User: The target is a PadR family transcriptional regulator from Candidatus Bathyarchaeota archaeon: MVKQVFDKSRIDQSIRYRITRDFMDIIILLEILKSPLSGYDIITTIYRKFNFLISSGTVYSTLYALEREGLIKGVKRDRKRVYVLTRKGEIFIENVLAMQENIENLISKIFGGKYLMYNNV

The starting binder is a nanobody: QLQLVESGGGLVQAGGSLRLSCTASGSTLSGGWFRQGPGKEREFVAYIFSSGGRTYYADSVKGRFTISRDNAKNTLYLQMNSLKSEDTAVYYCAAREAGLGELQDVWGKGTRVTVSS

Predicted complex (target, then binder):
Amino acid sequence: MVKQVFDKSRIDQSIRYRITRDFMDIIILLEILKSPLSGYDIITTIYRKFNFLISSGTVYSTLYALEREGLIKGVKRDRKRVYVLTRKGEIFIENVLAMQENIENLISKIFGGKYLMYNNV
Amino acid sequence: QLQLVESGGGLVQAGGSLRLSCTASGSTLSGGWFRQGPGKEREFVAYIFSSGGRTYYADSVKGRFTISRDNAKNTLYLQMNSLKSEDTAVYYCAAREAGLGELQDVWGKGTRVTVSS
Repeated sequence: MVKQVFDKSRIDQSIRYRITRDFMDIIILLEILKSPLSGYDIITTIYRKFNFLISSGTVYSTLYALEREGLIKGVKRDRKRVYVLTRKGEIFIENVLAMQENIENLISKIFGGKYLMYNNV
Repeated sequence: QLQLVESGGGLVQAGGSLRLSCTASGSTLSGGWFRQGPGKEREFVAYIFSSGGRTYYADSVKGRFTISRDNAKNTLYLQMNSLKSEDTAVYYCAAREAGLGELQDVWGKGTRVTVSS
């Protein structure tokens, strides 16, 4: 009982870290879709939504990559730098949302999701 | 210049329904609804992409609100069902159009929704 409680807590933190890290670009784009945000705003939002404090280095390196790919653009607003979506960024995130069911099905296969094995595309 | 005009706000009892409209003076790429409750920051409600079929909702309104668009009328709609007192807010329509290498948000003046118990 006590061992299982400790294992569940460590598993929970590991999963939160892996999801937020590996999906950071999508998470950031979805938040920027809702509102122009600074890097600090993004860090705060991720903590609030995922109960996991992501490093500022990870957030800013992801923002740099997204801007270099032309998916977001930094602009000055109210004496701080915020990020907005570009046309490319909106198209990218629309395509990601169109893949939502496929992504969920892929994840479910980790747990032996046999019912979803033969879904139509 | 693109202009957006919201309508359909009003007073409604909890559990009731309202449909908001947002008419644009021209075609838009995509658009959404936002709201600002008393003493609160403006928050995202719903978004509809340029394809006209993809939508995205805030968790607080999923299953109760439906965003849609009529391209022939340049109009966005927000169907609000099962209204709660926490839905009381000024509702703003926003649309996106391309400019200077970024999407520019164009905003309406807002329409007030009051949900009474």

How does it sit on the target?

Model: It lies mainly against a target helix carrying E90, I93, E94, L97 and A98, and the neighbouring target residues L30, L33 and K34. The binder's Y47, F49, R54 and Y56 cover this surface, while S30, Y47 and S51 hydrogen-bond to the two glutamates. Binder L103 pairs its backbone with that of target L85, in a strand.

The structures and binding changes here all come from a computational model, and none is measured. Numbering runs sequentially along each chain, with no antibody scheme.

User: The first trial combines F49L and R54T. F49 rests against target L33, E90, I93, E94 and L97, and R54 against target E94 and A98. What happens?

Model: The pair is predicted to impair binding greatly. The model cannot place this variant reliably, so there are no new contacts to interpret, and neither mutation can be singled out.

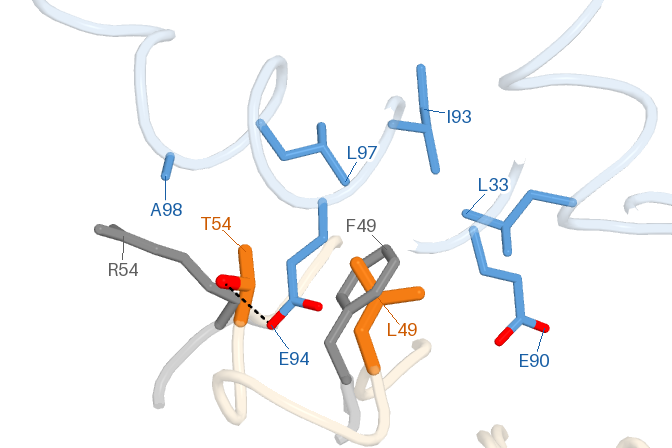
F49L and R54T near target L33, E90, I93, E94, L97 and A98, with old side chains gray, new ones orange and target residues blue. Dashes in these pictures mark polar contacts in a single prediction; some don't hold up in repeat predictions, and the text doesn't count them.

User: What about F49G alone, removing the ring from that same patch?

Model: It is less likely to bind than the start, by the model. G49 only grazes target E94, and the binder shifts. Y47 and S50 gain hydrogen bonds to that glutamate, but those to target L33, K73 and L85 disappear. The ring probably helps hold the binder in position.

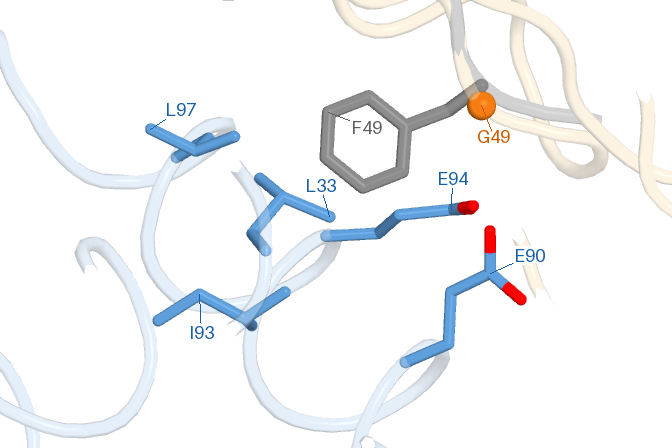
F49G beside target L33, E90, I93, E94 and L97.

User: Next come Y47R and L103N. Y47 touches target L33 and hydrogen-bonds to target E90. L103, besides its backbone pairing, lies against target T86, R87 and E90.

Model: This is a predicted loss, so the start remains the running best. No dependable arrangement emerges. Either polar replacement might disrupt packing, but their effects cannot be separated.

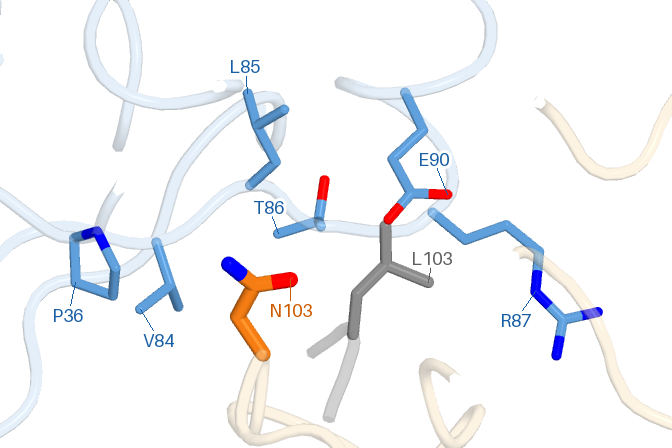
L103N among target V84, L85, T86, R87 and E90.

User: How do L29S and D105F fare? L29 leans on target R87, while D105 has no consistent contact with the target.

Model: Together they are predicted to improve binding, and both enter the running best. S29 just brushes target R87, F105 lightly meets target L33 and K34, and L100 loses its backbone hydrogen bond to target K73. These contacts do not readily explain the gain or show which mutation supplies it.

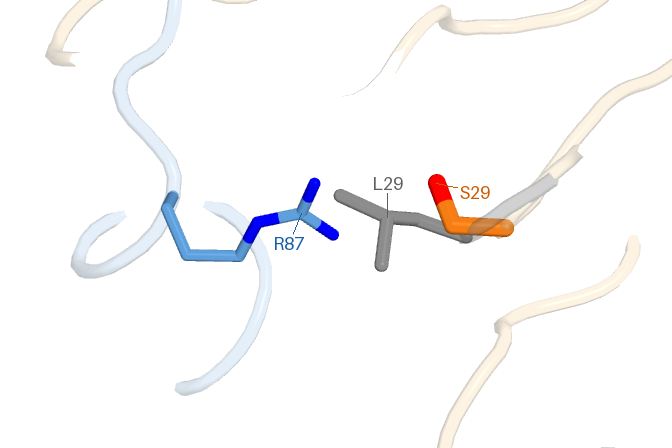
L29S next to target R87.

User: On that new background, what does G101E do? G101 skims target L85, T86 and R87.

Model: Predicted binding is about the same, and the mutation is not kept. E101 forms a backbone hydrogen bond with target R87, while its neighbour E102 trades contact with target V84 for a salt bridge to target K73. These changes may roughly cancel.

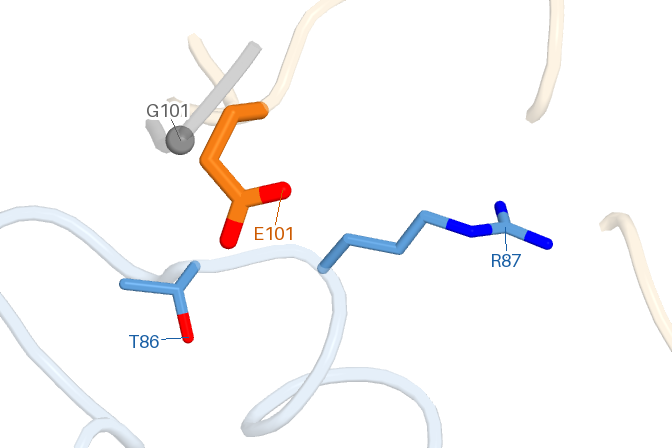
G101E beside target T86 and R87.

User: And R54I, where the arginine lies over target E94 and A98?

Model: The variant is more likely to bind, by the model, and R54I joins the running best. I54 keeps both contacts and adds target L97, while a backbone hydrogen bond to target E94 passes from binder G52 to S51. A compact, branched hydrophobic side chain plausibly suits the nonpolar leucine and alanine on this part of the helix.

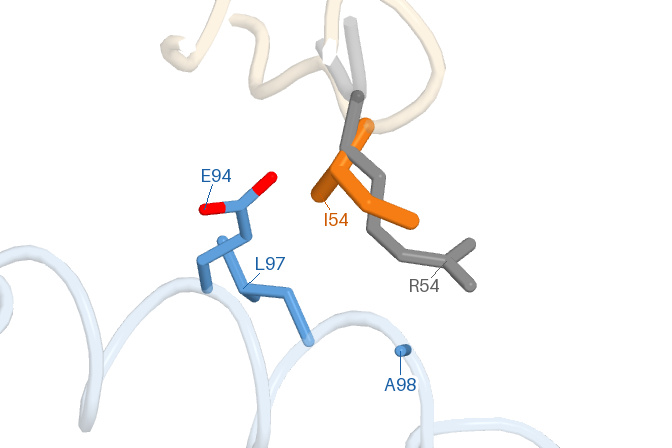
R54I against target E94, L97 and A98.

User: G101E is now tried with I54 present. Here G101 already makes a backbone hydrogen bond with target R87. What follows?

Model: The model sees essentially no change, so glycine stays. E101 keeps that bond, E102 meets target K73 and R96 bonds to the backbone of target L33, while S51 loses its backbone bond to target E94. Because position 101 bonds through its main chain, a glutamate side chain may have little to add.

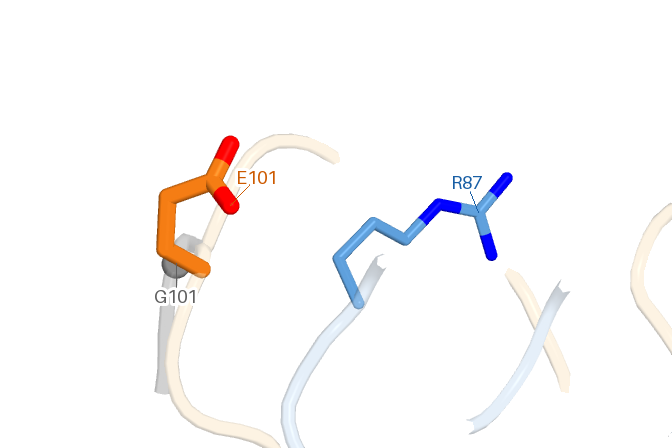
G101E next to target R87.

User: What of I54V with L100V? I54 contacts target E94, L97 and A98, and L100 only just reaches target R87.

Model: Predicted binding holds level, and neither is carried forward. V54 covers the same residues, V100 has no lasting contact, and R96 gains a hydrogen bond to the backbone of target L33. Valine, also branched and nonpolar, seems able to stand in for isoleucine, though it is not tested alone.

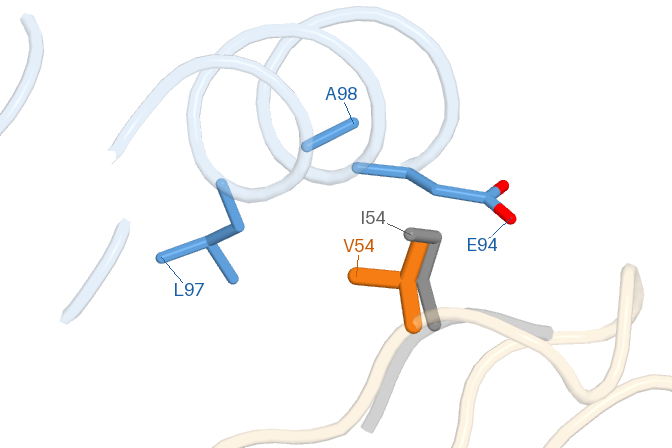
I54V against target E94, L97 and A98.

User: I54Y puts an aromatic ring where isoleucine meets those same residues. How does it compare?

Model: It is predicted to impair binding. Y54 still touches target E94 and A98 but loses L97, and the backbone bond to target E94 moves from binder S51 back to G52. The long, flat side chain probably fits this spot less closely.

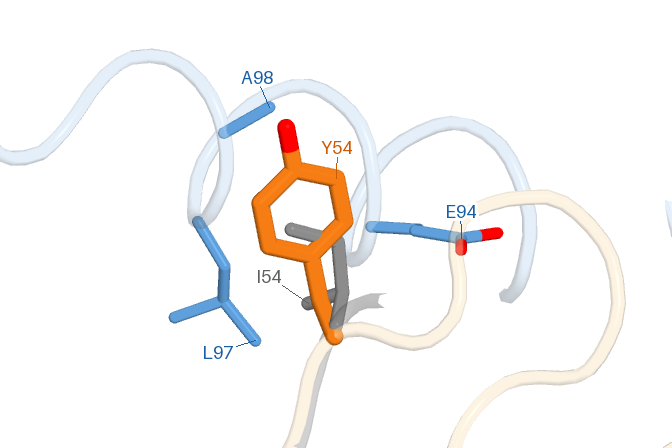
I54Y against target E94, L97 and A98.

User: Then I54W at that site, together with L103N. L103 pairs with target L85 and nestles against target L85, T86, R87 and E90.

Model: The result is a large predicted loss. W54 retains the isoleucine's contacts, but N103 no longer engages the target, even through its backbone. New contacts from R96 to target E90 and from L100 to target R87 do not compensate. Losing the leucine is a plausible cause, although tryptophan's bulk may contribute.

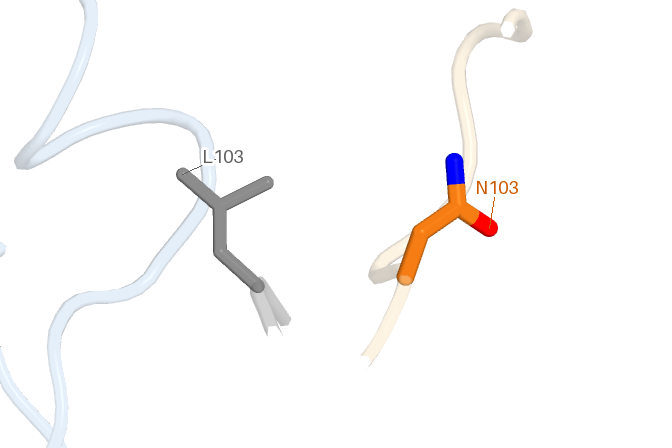
L103N with the old binder laid onto the new pose, and no target residue near enough to draw.

User: What does F49H do to the running best? F49 still sits among target L33, E90, I93, E94 and L97.

Model: By the model, it makes the nanobody far less likely to bind. Its placement is too uncertain to give contacts. Histidine's smaller, more polar ring is probably a poor partner for the target's leucines and isoleucine.

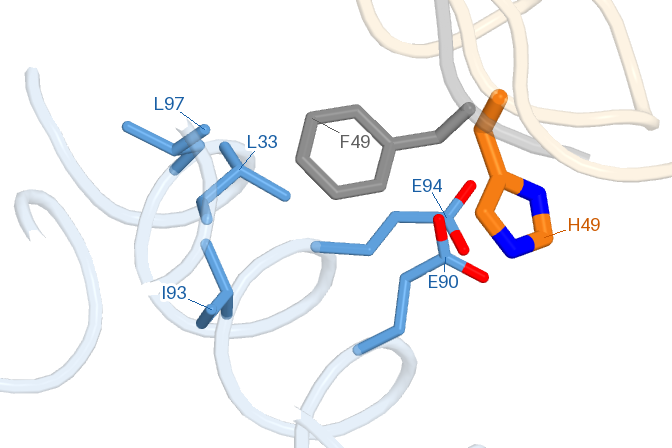
F49H laid onto the earlier pose, near target L33, E90, I93, E94 and L97.

User: Suppose F49L in that patch comes with G101E, at the glycine whose backbone bonds to target R87?

Model: A steep predicted loss follows, with no trustworthy structure for the complex. G101E alone changes little on this background, which points to F49L. Leucine is hydrophobic too, so the size and flat shape of phenylalanine appear to matter.

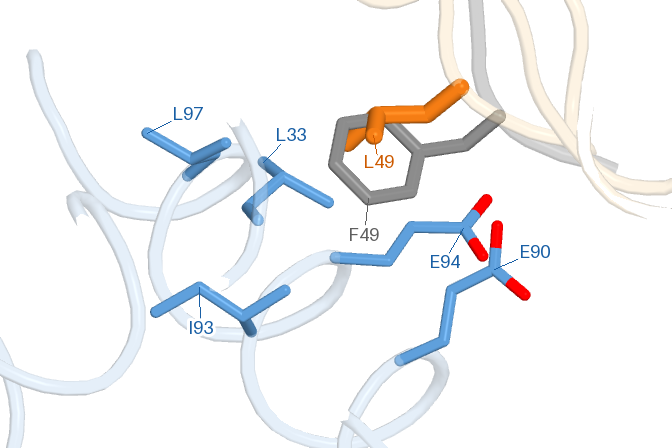
F49L beside target L33, E90, I93, E94 and L97.

User: F49Y keeps the ring that contacts this patch and adds a hydroxyl. What is the prediction?

Model: It is predicted to impair binding severely. The model settles on no clear placement. Possibly the hydroxyl lacks room, or is buried without a hydrogen-bond partner.

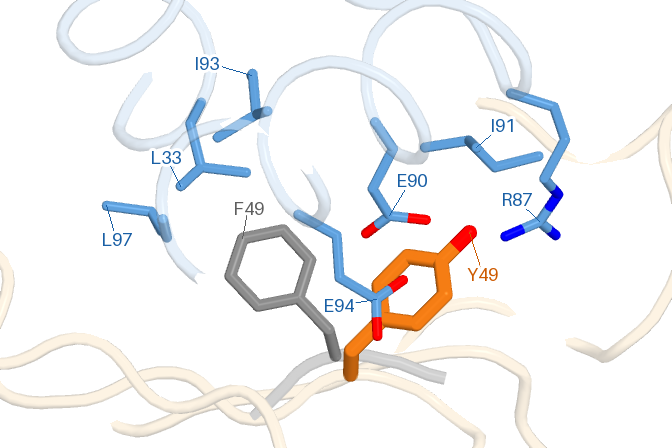
F49Y laid onto the earlier pose, near target L33, E90, I93, E94 and L97.

User: S29L restores the starting leucine where serine brushes target R87. Does it matter?

Model: There is no appreciable predicted change, and S29 stays. L29 again rests on target R87, apparently to little effect. This suggests that D105F supplies the earlier gain from the pair, although the comparison now includes I54.

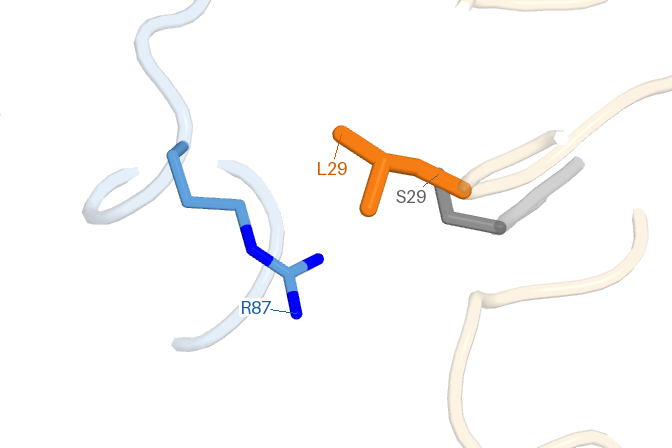
S29L next to target R87.

User: How about F49W with G101Y? F49 spans the patch between target L33 and the E90 helix, and G101 bonds to the backbone of target R87.

Model: That design is less likely to bind, by the model. W49 touches target L33, I93, E94 and L97 and hydrogen-bonds to the backbone of target E90. Y101 lies against target R87 without the backbone bond, and S51 loses its backbone bond to target E94. Either larger ring could be disturbing the fit.

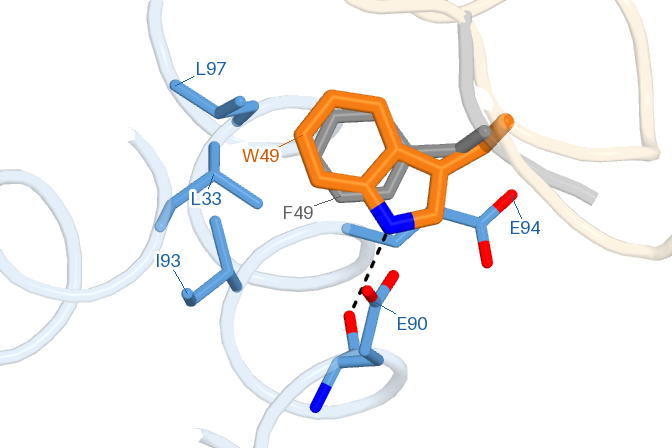
F49W beside target L33, E90, I93, E94 and L97.

User: F49Y and Y56F move a hydroxyl between rings. F49 has its usual contacts, and Y56 covers target L30, L33, K34 and L97.

Model: The swap brings a heavy predicted loss, and no reliable contacts can be read. F49Y alone does similarly, so Y56F does not rescue it, and its own effect remains unknown.

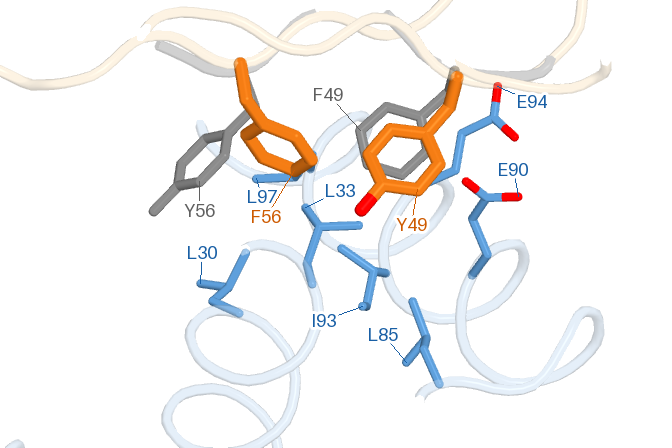
F49Y and Y56F laid onto the earlier pose, near target L30, L33, E90, I93, E94 and L97.

User: What does F49G do on the present running best, taking the ring away from target L33, E90, I93, E94 and L97?

Model: Here it is predicted to impair binding sharply. G49 scarcely reaches target E94, Y47 shifts its packing from target E90 to E94, and S51 loses its hydrogen bonds to target E94. Removing the ring seems to cost both its own packing and the alignment of its neighbours.

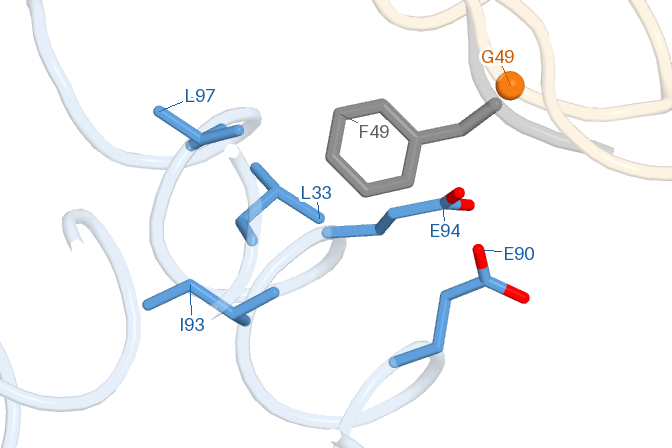
F49G beside target L33, E90, I93, E94 and L97.

User: And S29Y with I54R? S29 lightly touches target R87, and I54 sits on target E94, L97 and A98.

Model: They give a predicted loss. Y29 only grazes target R87 and E90. R54 keeps the isoleucine's contacts and makes a backbone hydrogen bond to target E94, while S51 loses its own. Reversing R54I is the likelier cause, though it is not isolated here. Since arginine also reaches target L97 in this variant, side-chain character may matter more than that contact alone.

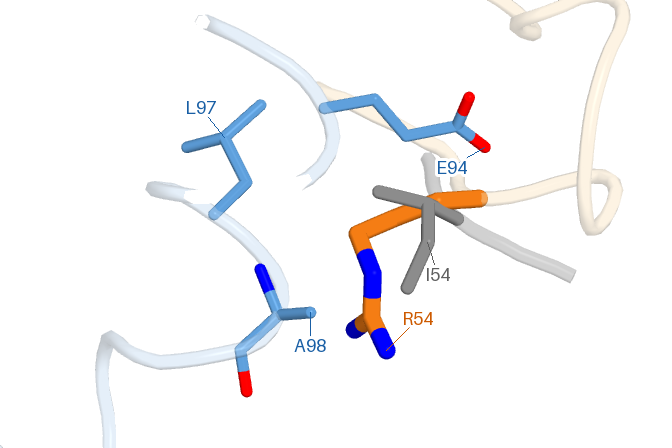
I54R against target E94, L97 and A98.

User: Which design is best overall?

Model: The one carrying L29S, R54I and D105F, which by the model is far more likely to bind than the start. Its interface is predicted with moderate confidence.

Its sequence is: QLQLVESGGGLVQAGGSLRLSCTASGSTSSGGWFRQGPGKEREFVAYIFSSGGITYYADSVKGRFTISRDNAKNTLYLQMNSLKSEDTAVYYCAAREAGLGELQFVWGKGTRVTVSS

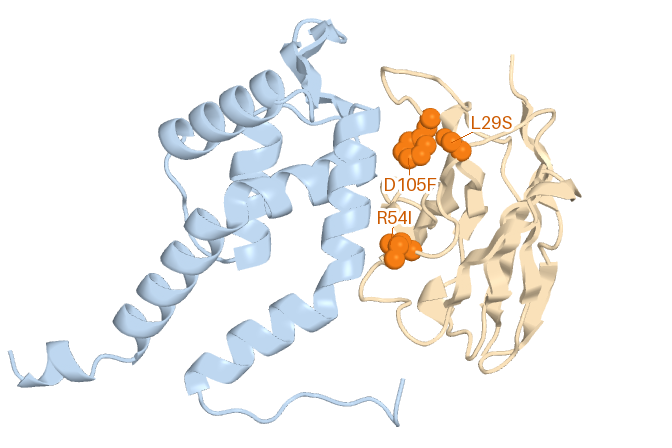
The whole final complex, with the target pale blue, the binder pale orange and side chains that differ from the start as orange spheres.

User: What does this target want from a binder?

Model: The predictions favor phenylalanine at binder position 49, against target L33, I93 and L97, flanked by the binder's Y47 and Y56. At 54 they favor a compact, branched hydrophobic residue, isoleucine or probably valine, over arginine or tyrosine. F105 appears helpful, for reasons its light contacts leave unclear.

Around this core, the modelled interface meets target E90 with binder S30, Y47 and R96, target E94 with S51, and target K73 with E102. Binder G101 and L103 bond to the backbone of target R87 and L85, respectively. Leucine looks worth keeping at 103, though asparagine is tried there only alongside other mutations. Position 29 accepts serine or leucine, and 101 glycine or glutamate.

Above all, the predictions argue against replacing F49: every variant tried with a smaller, more polar or larger residue there is a predicted loss.